An isoleucine on a strand of Vibrio sulfate adenylyltransferase, the target here, offers a hydrophobic foothold among tyrosines and charged residues. The binder is a 123-residue nanobody. All structures and outcomes below are computed predictions, and none has been measured.

Target: MLCTLALKPAMSLHFSKSDIPVLVDKIKQHFGEKAHRRALDWITLVKESKDLPSEQQIVRVNDFFNQLRFIPDEKLWGQRDYWASIAEFIGAGGGDCEDFTLAKFYTLVYLGVAPKDMKLVYVNAVNYQEAHMVLAYFGSNTQGGTTRKTQEPLILDNLDKTIKKASQRPDLEPIYSFDTEEIWLTKQIGQGNRIGNATTIKPWVQVIKNTTEMKINTPILQLDEM

Starting nanobody: QVQLVETGGGLVQAGGSLRLSCVASGGTERIIASGWFRQAPGKERDFVAGINFIIGKTYYQDSVKGRFTISRDNAKNTVYLQMNSLKPEDTAVYYCKALTGSERSPSLFEPVWGRGTLVTVSS

The predicted pose of the binder on its target:
Amino acid sequence: MLCTLALKPAMSLHFSKSDIPVLVDKIKQHFGEKAHRRALDWITLVKESKDLPSEQQIVRVNDFFNQLRFIPDEKLWGQRDYWASIAEFIGAGGGDCEDFTLAKFYTLVYLGVAPKDMKLVYVNAVNYQEAHMVLAYFGSNTQGGTTRKTQEPLILDNLDKTIKKASQRPDLEPIYSFDTEEIWLTKQIGQGNRIGNATTIKPWVQVIKNTTEMKINTPILQLDEM
Amino acid sequence: QVQLVETGGGLVQAGGSLRLSCVASGGTERIIASGWFRQAPGKERDFVAGINFIIGKTYYQDSVKGRFTISRDNAKNTVYLQMNSLKPEDTAVYYCKALTGSERSPSLFEPVWGRGTLVTVSS
């Protein structure tokens, strides 16, 4: 319990202004000049998006990260299910579906989207029968007593780059949803029962720790040199 | 590691029927979903049908809807593909695929393939 509390607030929520120059320098040191340019482009994305409504922020963030390369974790990191920090994803120039989803989540939290308005959704991509991850956005409007939990969420996905409502994605069959605190067994995206604490997801805990400590691991494949 | 073995393939005349079986054995992984794929000569392996093990929902490629039915028998650890009204275009090697998960982590779902069974539909 105490370790869970110590991890929950640290991740995306602790990207202070003073952290950004250090992060950019580490990306340059570990990955070189092309990665440095991507990091500067990310800063531009954030600056240009910070005052936009959340509904516009998700489009810009989705488009930005979906331009990065898709590479399976086994090829890029030598591990089948490595969850890269946003620094590692930007630095490497690519990753797999978890990496896209995590980077979008962290960037939107940094932009001011409440973590409770989003869920990371682990799905079966039905046409492939393979695990996939997407970001569900439930909206930011609380006026008039409207609960965002009952509205149909929008899906940010690297496989289908067009943002669509969950009902327009029958190819995505949800399994679990989670955020920084909780995990839900999910029968429909946006609907599910709490089944535990997000700290039971070991790679989630690890990527939160790596992000907080600004730890950057080195990939086994250098995408910028390909 | 879970292993998948397909049976039930063979030669059948157009308009006929076959039932494929996919028996899962071994391993400690939980199967979350399973499906059938097929590969015709010179073509990519294509999705045919899928079934969710938790909620029972089924999925079909458009070209097989109404002709093929996927089903499951939990007691036998078997997934079936009932193929009716077969056409020569259905000729392919049919593969069973399962999405498996760790007992301890919902984030570690890995695919497992069977070795395939040949279905030949003659004119």
């Amino acid at each position: 319990m105490l370790c869970t509390l110590a991890l929950k607030p640290a991740m995306s929520l602790h990207f202070s202004k003073s952290d950004i120059p250090v992060l950019v320098d580490k990306i340059k040191q570990h990955f070189g000049e092309k990665a440095h340019r991507r990091a500067l482009d990310w800063i531009t994305l954030v600056k240009e998006s910070k005052d936009l409504p959340s509904e516009q922020q998700i489009v810009r963030v989705n488009d930005f990260f979906n331009q990065l390369r898709f590479i399976p974790d086994e090829k890029l990191w030598g591990q089948r299910d490595y969850w890269a920090s946003i620094a590692e994803f930007i630095g490497a120039g690519g990753g797999d579906c978890e990496d896209f989803t995590l980077a979008k989540f962290y960037t939107l939290v940094y932009l001011g989207v409440a973590p409770k308005d989003m869920k990371l959704v682990y799905v079966n991509a039905v046409n492939y029968q393979e695990a996939h991850m997407v970001l569900a956005y439930f909206g930011s409007n609380t006026q008039g007593g409207t609960t965002r939990k009952t509205q149909e969420p929008l899906i940010l996905d690297n496989l289908d780059k067009t943002i669509k409502k969950a009902s327009q994605r029958p190819d995505l069959e949800p399994i679990y949803s989670f955020d920084t605190e909780e995990i839900w067994l999910t029968k429909q995206i946006g609907q599910g029962n709490r089944i535990g604490n997000a700290t039971t997801i070991k790679p989630w805990v690890q990527v939160i720790k790596n992000t907080t400590e600004m730890k950057i691991n080195t990939p086994i494949l250098q995408l910028d040199e390909m | 590691q879970v292993q998948l073995v397909e049976t039930g393939g063979g030669l059948v005349q157009a308009g006929g029927s076959l039932r494929l079986s996919c028996v899962a054995s071994g391993g400690t992984e939980r199967i979350i979903a399973s499906g059938w794929f097929r590969q015709a000569p010179g073509k990519e392996r294509d999705f045919v049908a899928g079934i969710n093990f938790i909620i029972g929902k089924t999925y079909y490629q458009d070209s097989v809807k109404g002709r093929f039915t996927i089903s499951r028998d939990n007691a036998k650890n078997t997934v079936y593909l009932q193929m009716n009204s077969l056409k020569p275009e259905d000729t392919a090697v049919y593969y069973c695929k399962a999405l498996t998960g760790s007992e301890r982590s919902p984030s570690l779902f890995e695919p497992v393939w069977g070795r395939g069974t040949l279905v030949t539909v003659s004119s």

Numbering runs sequentially along each chain, with no antibody scheme. Initially, binder I32 in CDR1 and F109 in CDR3 meet that isoleucine, target I175, while framework residues F37 and F47 cover target V126 to Q129.

What happens with N52G in CDR2 and F109V in CDR3? The predicted loss is large. Binder N52 hydrogen-bonds to target E173, and F109 rests against target Y122, A131, I175 and Y176. The variant cannot be placed reliably. Valine may be too small for that patch, but neither substitution is isolated, and both are dropped.

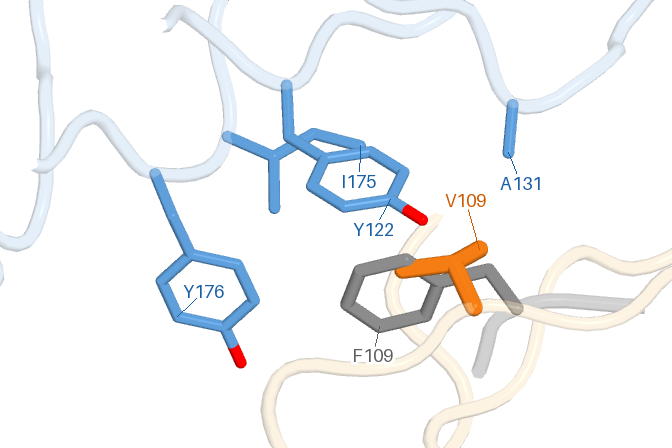
F109V beside target Y122, A131, I175 and Y176, with the old side chain gray, the new one orange and target residues blue. These views use one predicted model apiece and draw its polar contacts as dashes; the discussion ignores those that don't recur across predictions.

How does N52S fare alone? It is predicted to strengthen binding greatly, and this design becomes the current lead. Serine keeps the hydrogen bond to target E173. Binder S105 gains one to target D81, while binder P106 and F109 lose packing against target Y176. The smaller side chain may let the loops settle differently.

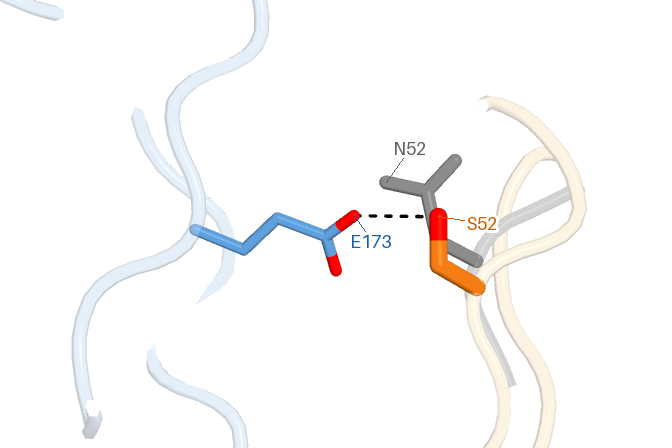
N52S beside target E173.

What about I54L in CDR2 with P111T in CDR3? The modelled interaction gets stronger, and both carry forward. Leucine reaches target I175, where isoleucine has no steady partner, and threonine keeps proline's contact with target E130. Binder P106 also meets target I201. Added hydrophobic contact may help, though neither substitution can take sole credit.

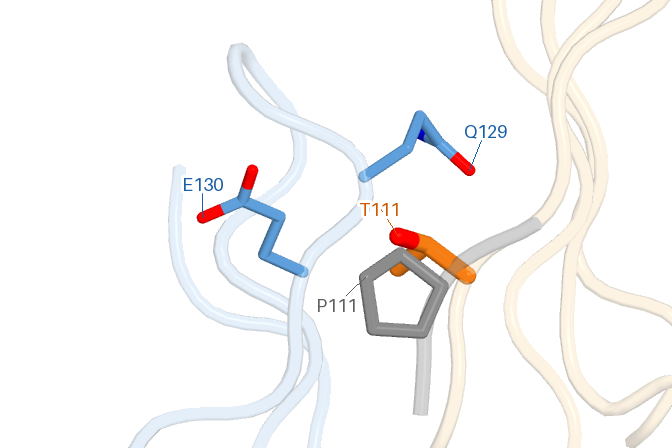
P111T beside target Q129 and E130.

How do the larger side chains of I32Y and F109W perform? They are predicted to weaken binding sharply and are discarded. Binder Y32 still touches target I175, but W109 trades target Y122 and A131 for Y176, retaining I175. Tryptophan may fit poorly where phenylalanine sits, although the tyrosine could also contribute.

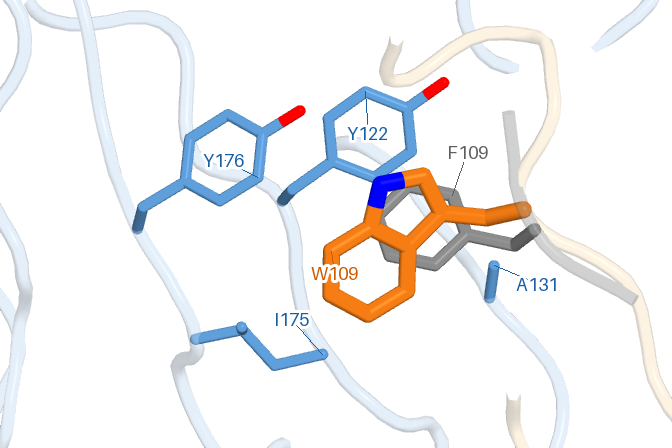
F109W with target Y122, A131, I175 and Y176.

What does K57R in CDR2 do? Predicted binding is about the same, so lysine stays. Lysine has no consistent partner, whereas arginine forms a salt bridge with target E173. The cost of shedding water may offset that attraction.

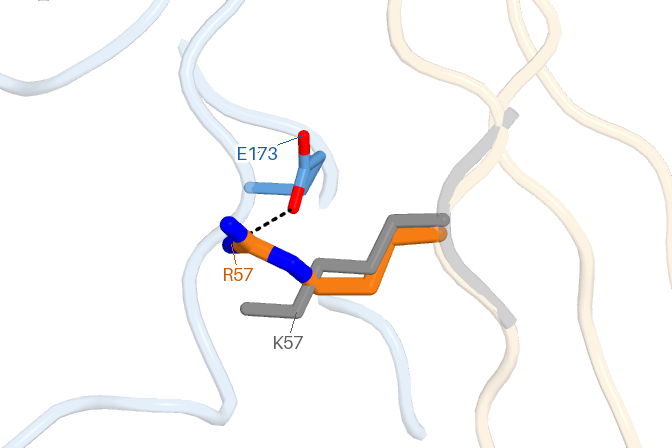
K57R beside target E173.

And A33S in CDR1? The modelled interaction holds level, and alanine remains. Alanine only grazes target N124 and Q129, while serine hydrogen-bonds to both, perhaps merely replacing their bonds to water.

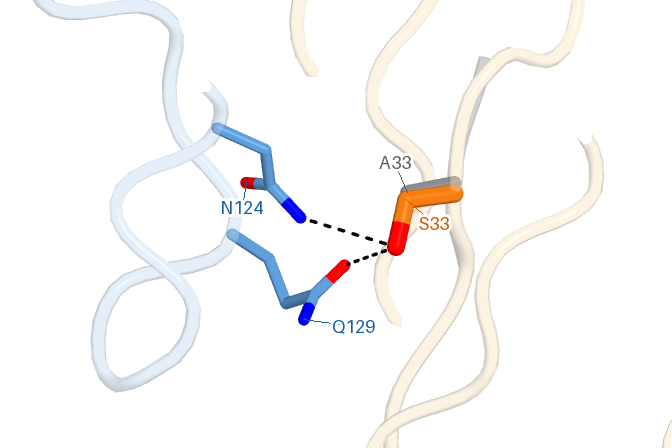
A33S with target N124 and Q129.

What follows from L54E together with L99Y and S107D in CDR3? This step brings a large predicted loss and is set aside. In the current lead, L54 touches target I175, and L99 lies against target N124, E130 and A131. Binder S107 hydrogen-bonds to target D81 and contacts target W83, Y122 and P203. No dependable placement emerges for the variant. Crowding or ill-suited negative charges could be responsible.

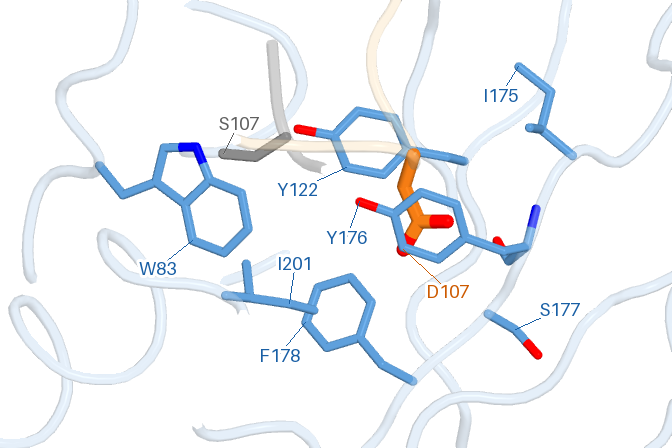
S107D overlaid on the earlier design's pose, near target W83, Y122, I175 and Y176.

How does A33G combine with S107R and L108I in CDR3? The modelled interaction gets much weaker, so none is kept. Binder R107 gives up the bond to target D81 and moves to target Y176 and I183. Binder residue 108 also leaves D81, taking serine's former place against target W83, Y122 and P203. Arginine's bulk may be displacing the loop.

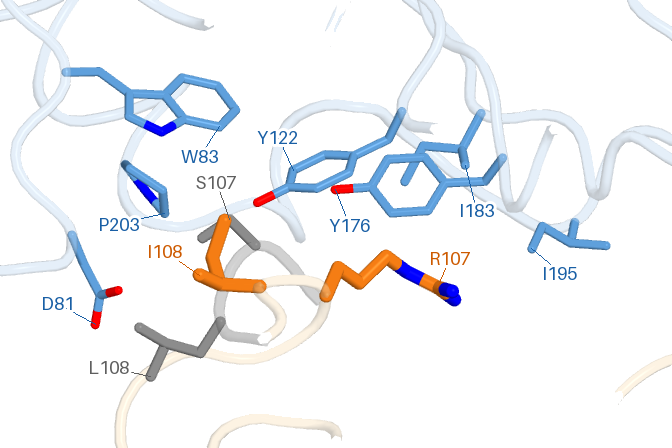
S107R and L108I among target D81, W83, Y122, Y176, I183 and P203.

What does L99H do by itself? It is predicted to diminish binding greatly, and leucine stays. The variant's position on the target is uncertain. Leucine's fit against target N124, E130 and A131 may require a nonpolar shape that histidine's flat, polar ring cannot supply.

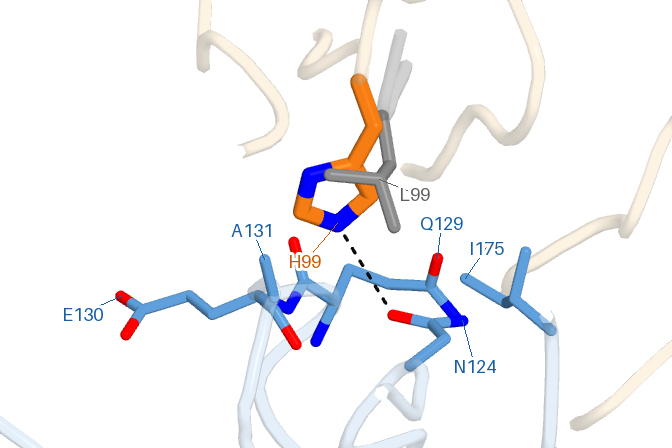
L99H with target N124, Q129, E130, A131 and I175.

What comes of K97Q and F109Y in CDR3? A large predicted loss leaves the current lead in place. Binder K97 forms a salt bridge with target E130 and hydrogen-bonds to the backbone of target Y128. Glutamine removes the charge, while tyrosine adds a hydroxyl to the ring that meets target Y122, A131 and I175. Either could matter, but the variant's contacts cannot be assigned reliably.

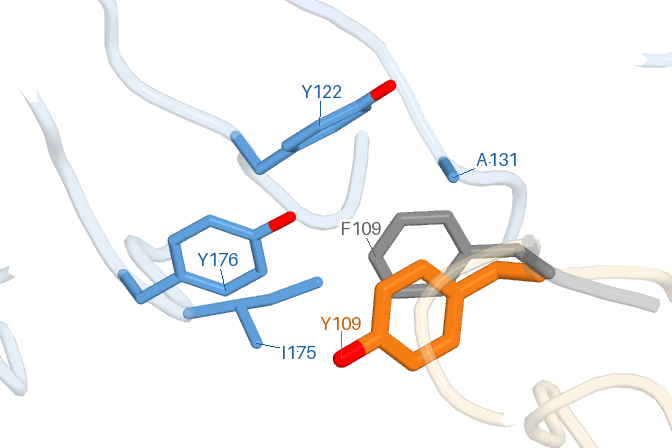
F109Y overlaid on the earlier design's pose, with target Y122, A131, I175 and Y176.

How does CDR3 respond to L99I, R104Q and F109V? Predicted binding weakens greatly, and all are dropped. Glutamine removes a positive charge near target R80, but the variant finds no convincing placement. Its beta-branched side chains may fail to reproduce the packing of binder L99 and F109 around target A131.

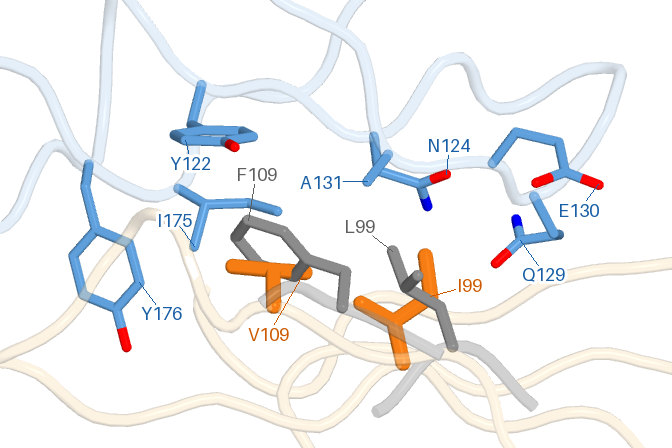
L99I and F109V among target Y122, N124, E130, A131 and I175.

What if A33L accompanies P106M and T111R in CDR3? The result is a large predicted loss, and none carries forward. Binder L33 reaches target N124, and R111 forms a salt bridge with target E130. However, M106 lacks proline's backbone hydrogen bond to target Y176, binder L99 leaves target N124, and binder E110 loses its salt bridge with target R80. The new contacts seem to displace more useful ones.

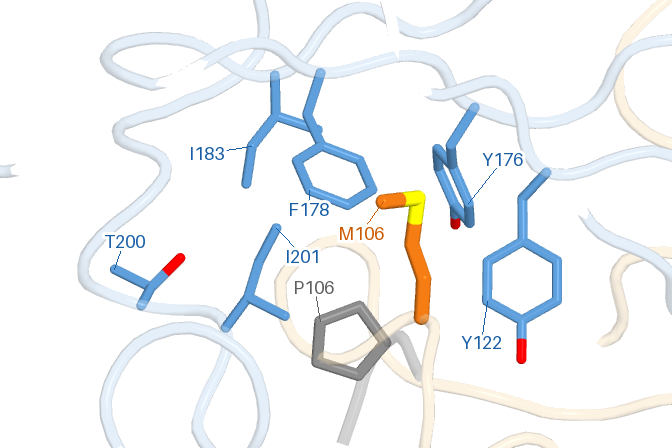
P106M near target Y122, Y176, I183 and I201.

How do S34L in CDR1, I55Y in CDR2 and K97N fare? They are predicted to diminish binding and are not retained. Binder residue 34 still only brushes target Q129. Binder Y55 turns glancing contact with target E173 and K187 into packing, and bonds to the target backbone at P174 and T186. Binder N97 bonds to target Q129, but lysine's links to target Y128 and E130 disappear, which may outweigh these additions.

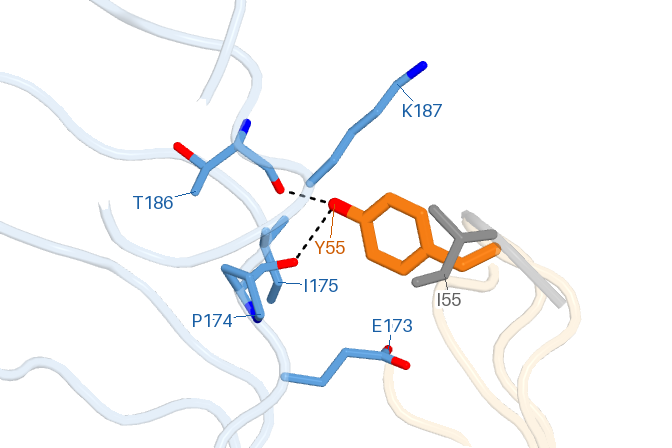
I55Y with target E173, P174, I175, T186 and K187.

What is the effect of S34I, S52G and P106L? Together they are predicted to boost binding, and this design becomes the current lead. Binder I34 only skims target Q129, G52 nearly loses touch with target E173, and L106 keeps the backbone bond to target Y176. Elsewhere, binder L54 moves from target I175 to L185 and K187, and the backbone of binder K97 bonds to target Q129. The benefit may come from this resettling, since the substituted residues' own contacts do not explain it.

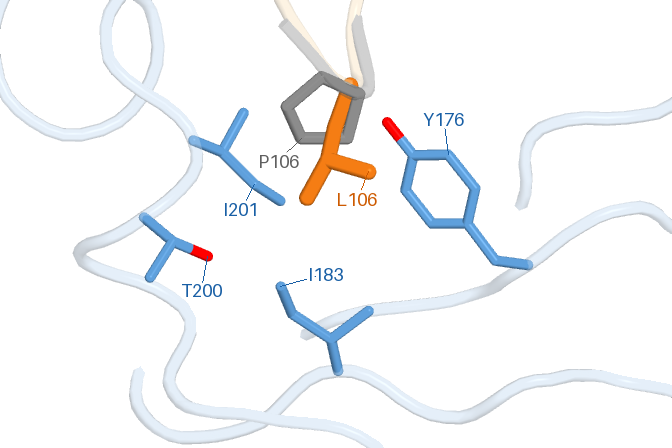
P106L with target Y176, I183, T200 and I201.

What does S105E in CDR3 bring? Predicted binding hardly changes, so serine stays. Glutamate replaces the hydrogen bond to target D81 with a nearby like charge, but contacts target K202 and P203 and bonds to the K202 backbone. These effects may cancel.

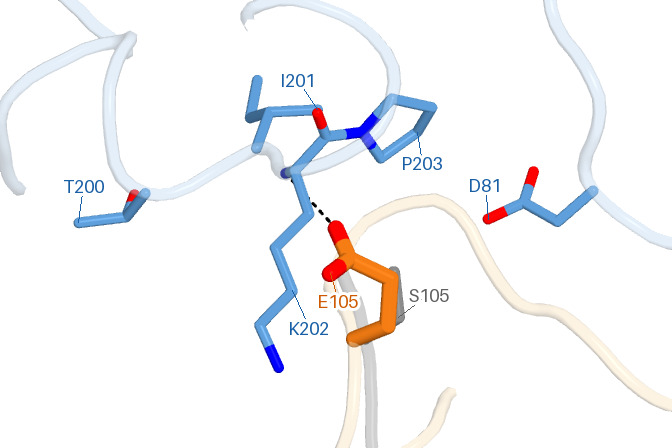
S105E near target D81, K202 and P203.

The best design overall carries S34I, N52G, I54L, P106L and P111T, with a confidently modelled interface and a large predicted gain over the start.

Final nanobody: QVQLVETGGGLVQAGGSLRLSCVASGGTERIIAIGWFRQAPGKERDFVAGIGFLIGKTYYQDSVKGRFTISRDNAKNTVYLQMNSLKPEDTAVYYCKALTGSERSLSLFETVWGRGTLVTVSS

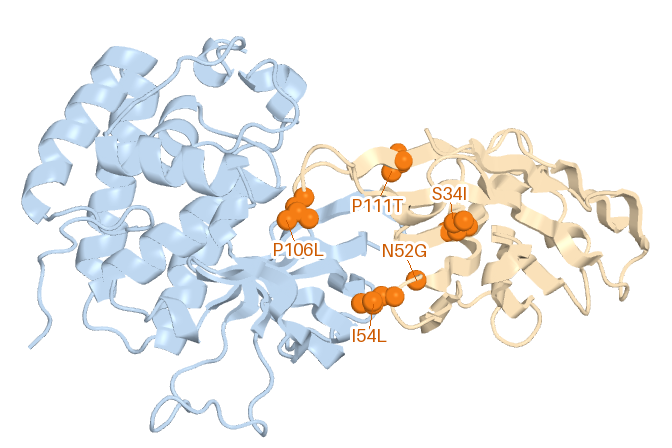
The whole final complex, with the target pale blue, the binder pale orange and side chains that differ from the start as orange spheres.

The predictions favor an interface carried largely by CDR3. They prefer leucine at binder position 99 against target N124, E130 and A131, and phenylalanine at 109 against target Y122, A131 and I175. Lysine at 97 suits target E130, and a small serine at 107 suits target D81. Of these preferences, only leucine's is tested alone.

Around that core, the favored design keeps binder F37, F47 and Y59 as aromatic cover for target V126 to Q129, and binder E110 paired with target R80. It also has a small residue at binder position 52, leucine at 54, and a backbone bond from 106 to target Y176. Extra polar contacts from binder positions 33 and 57 bring no clear predicted gain. The predictions argue against histidine at 99, and against combinations that resize 109, put a charge at 107 or remove the charge at 97.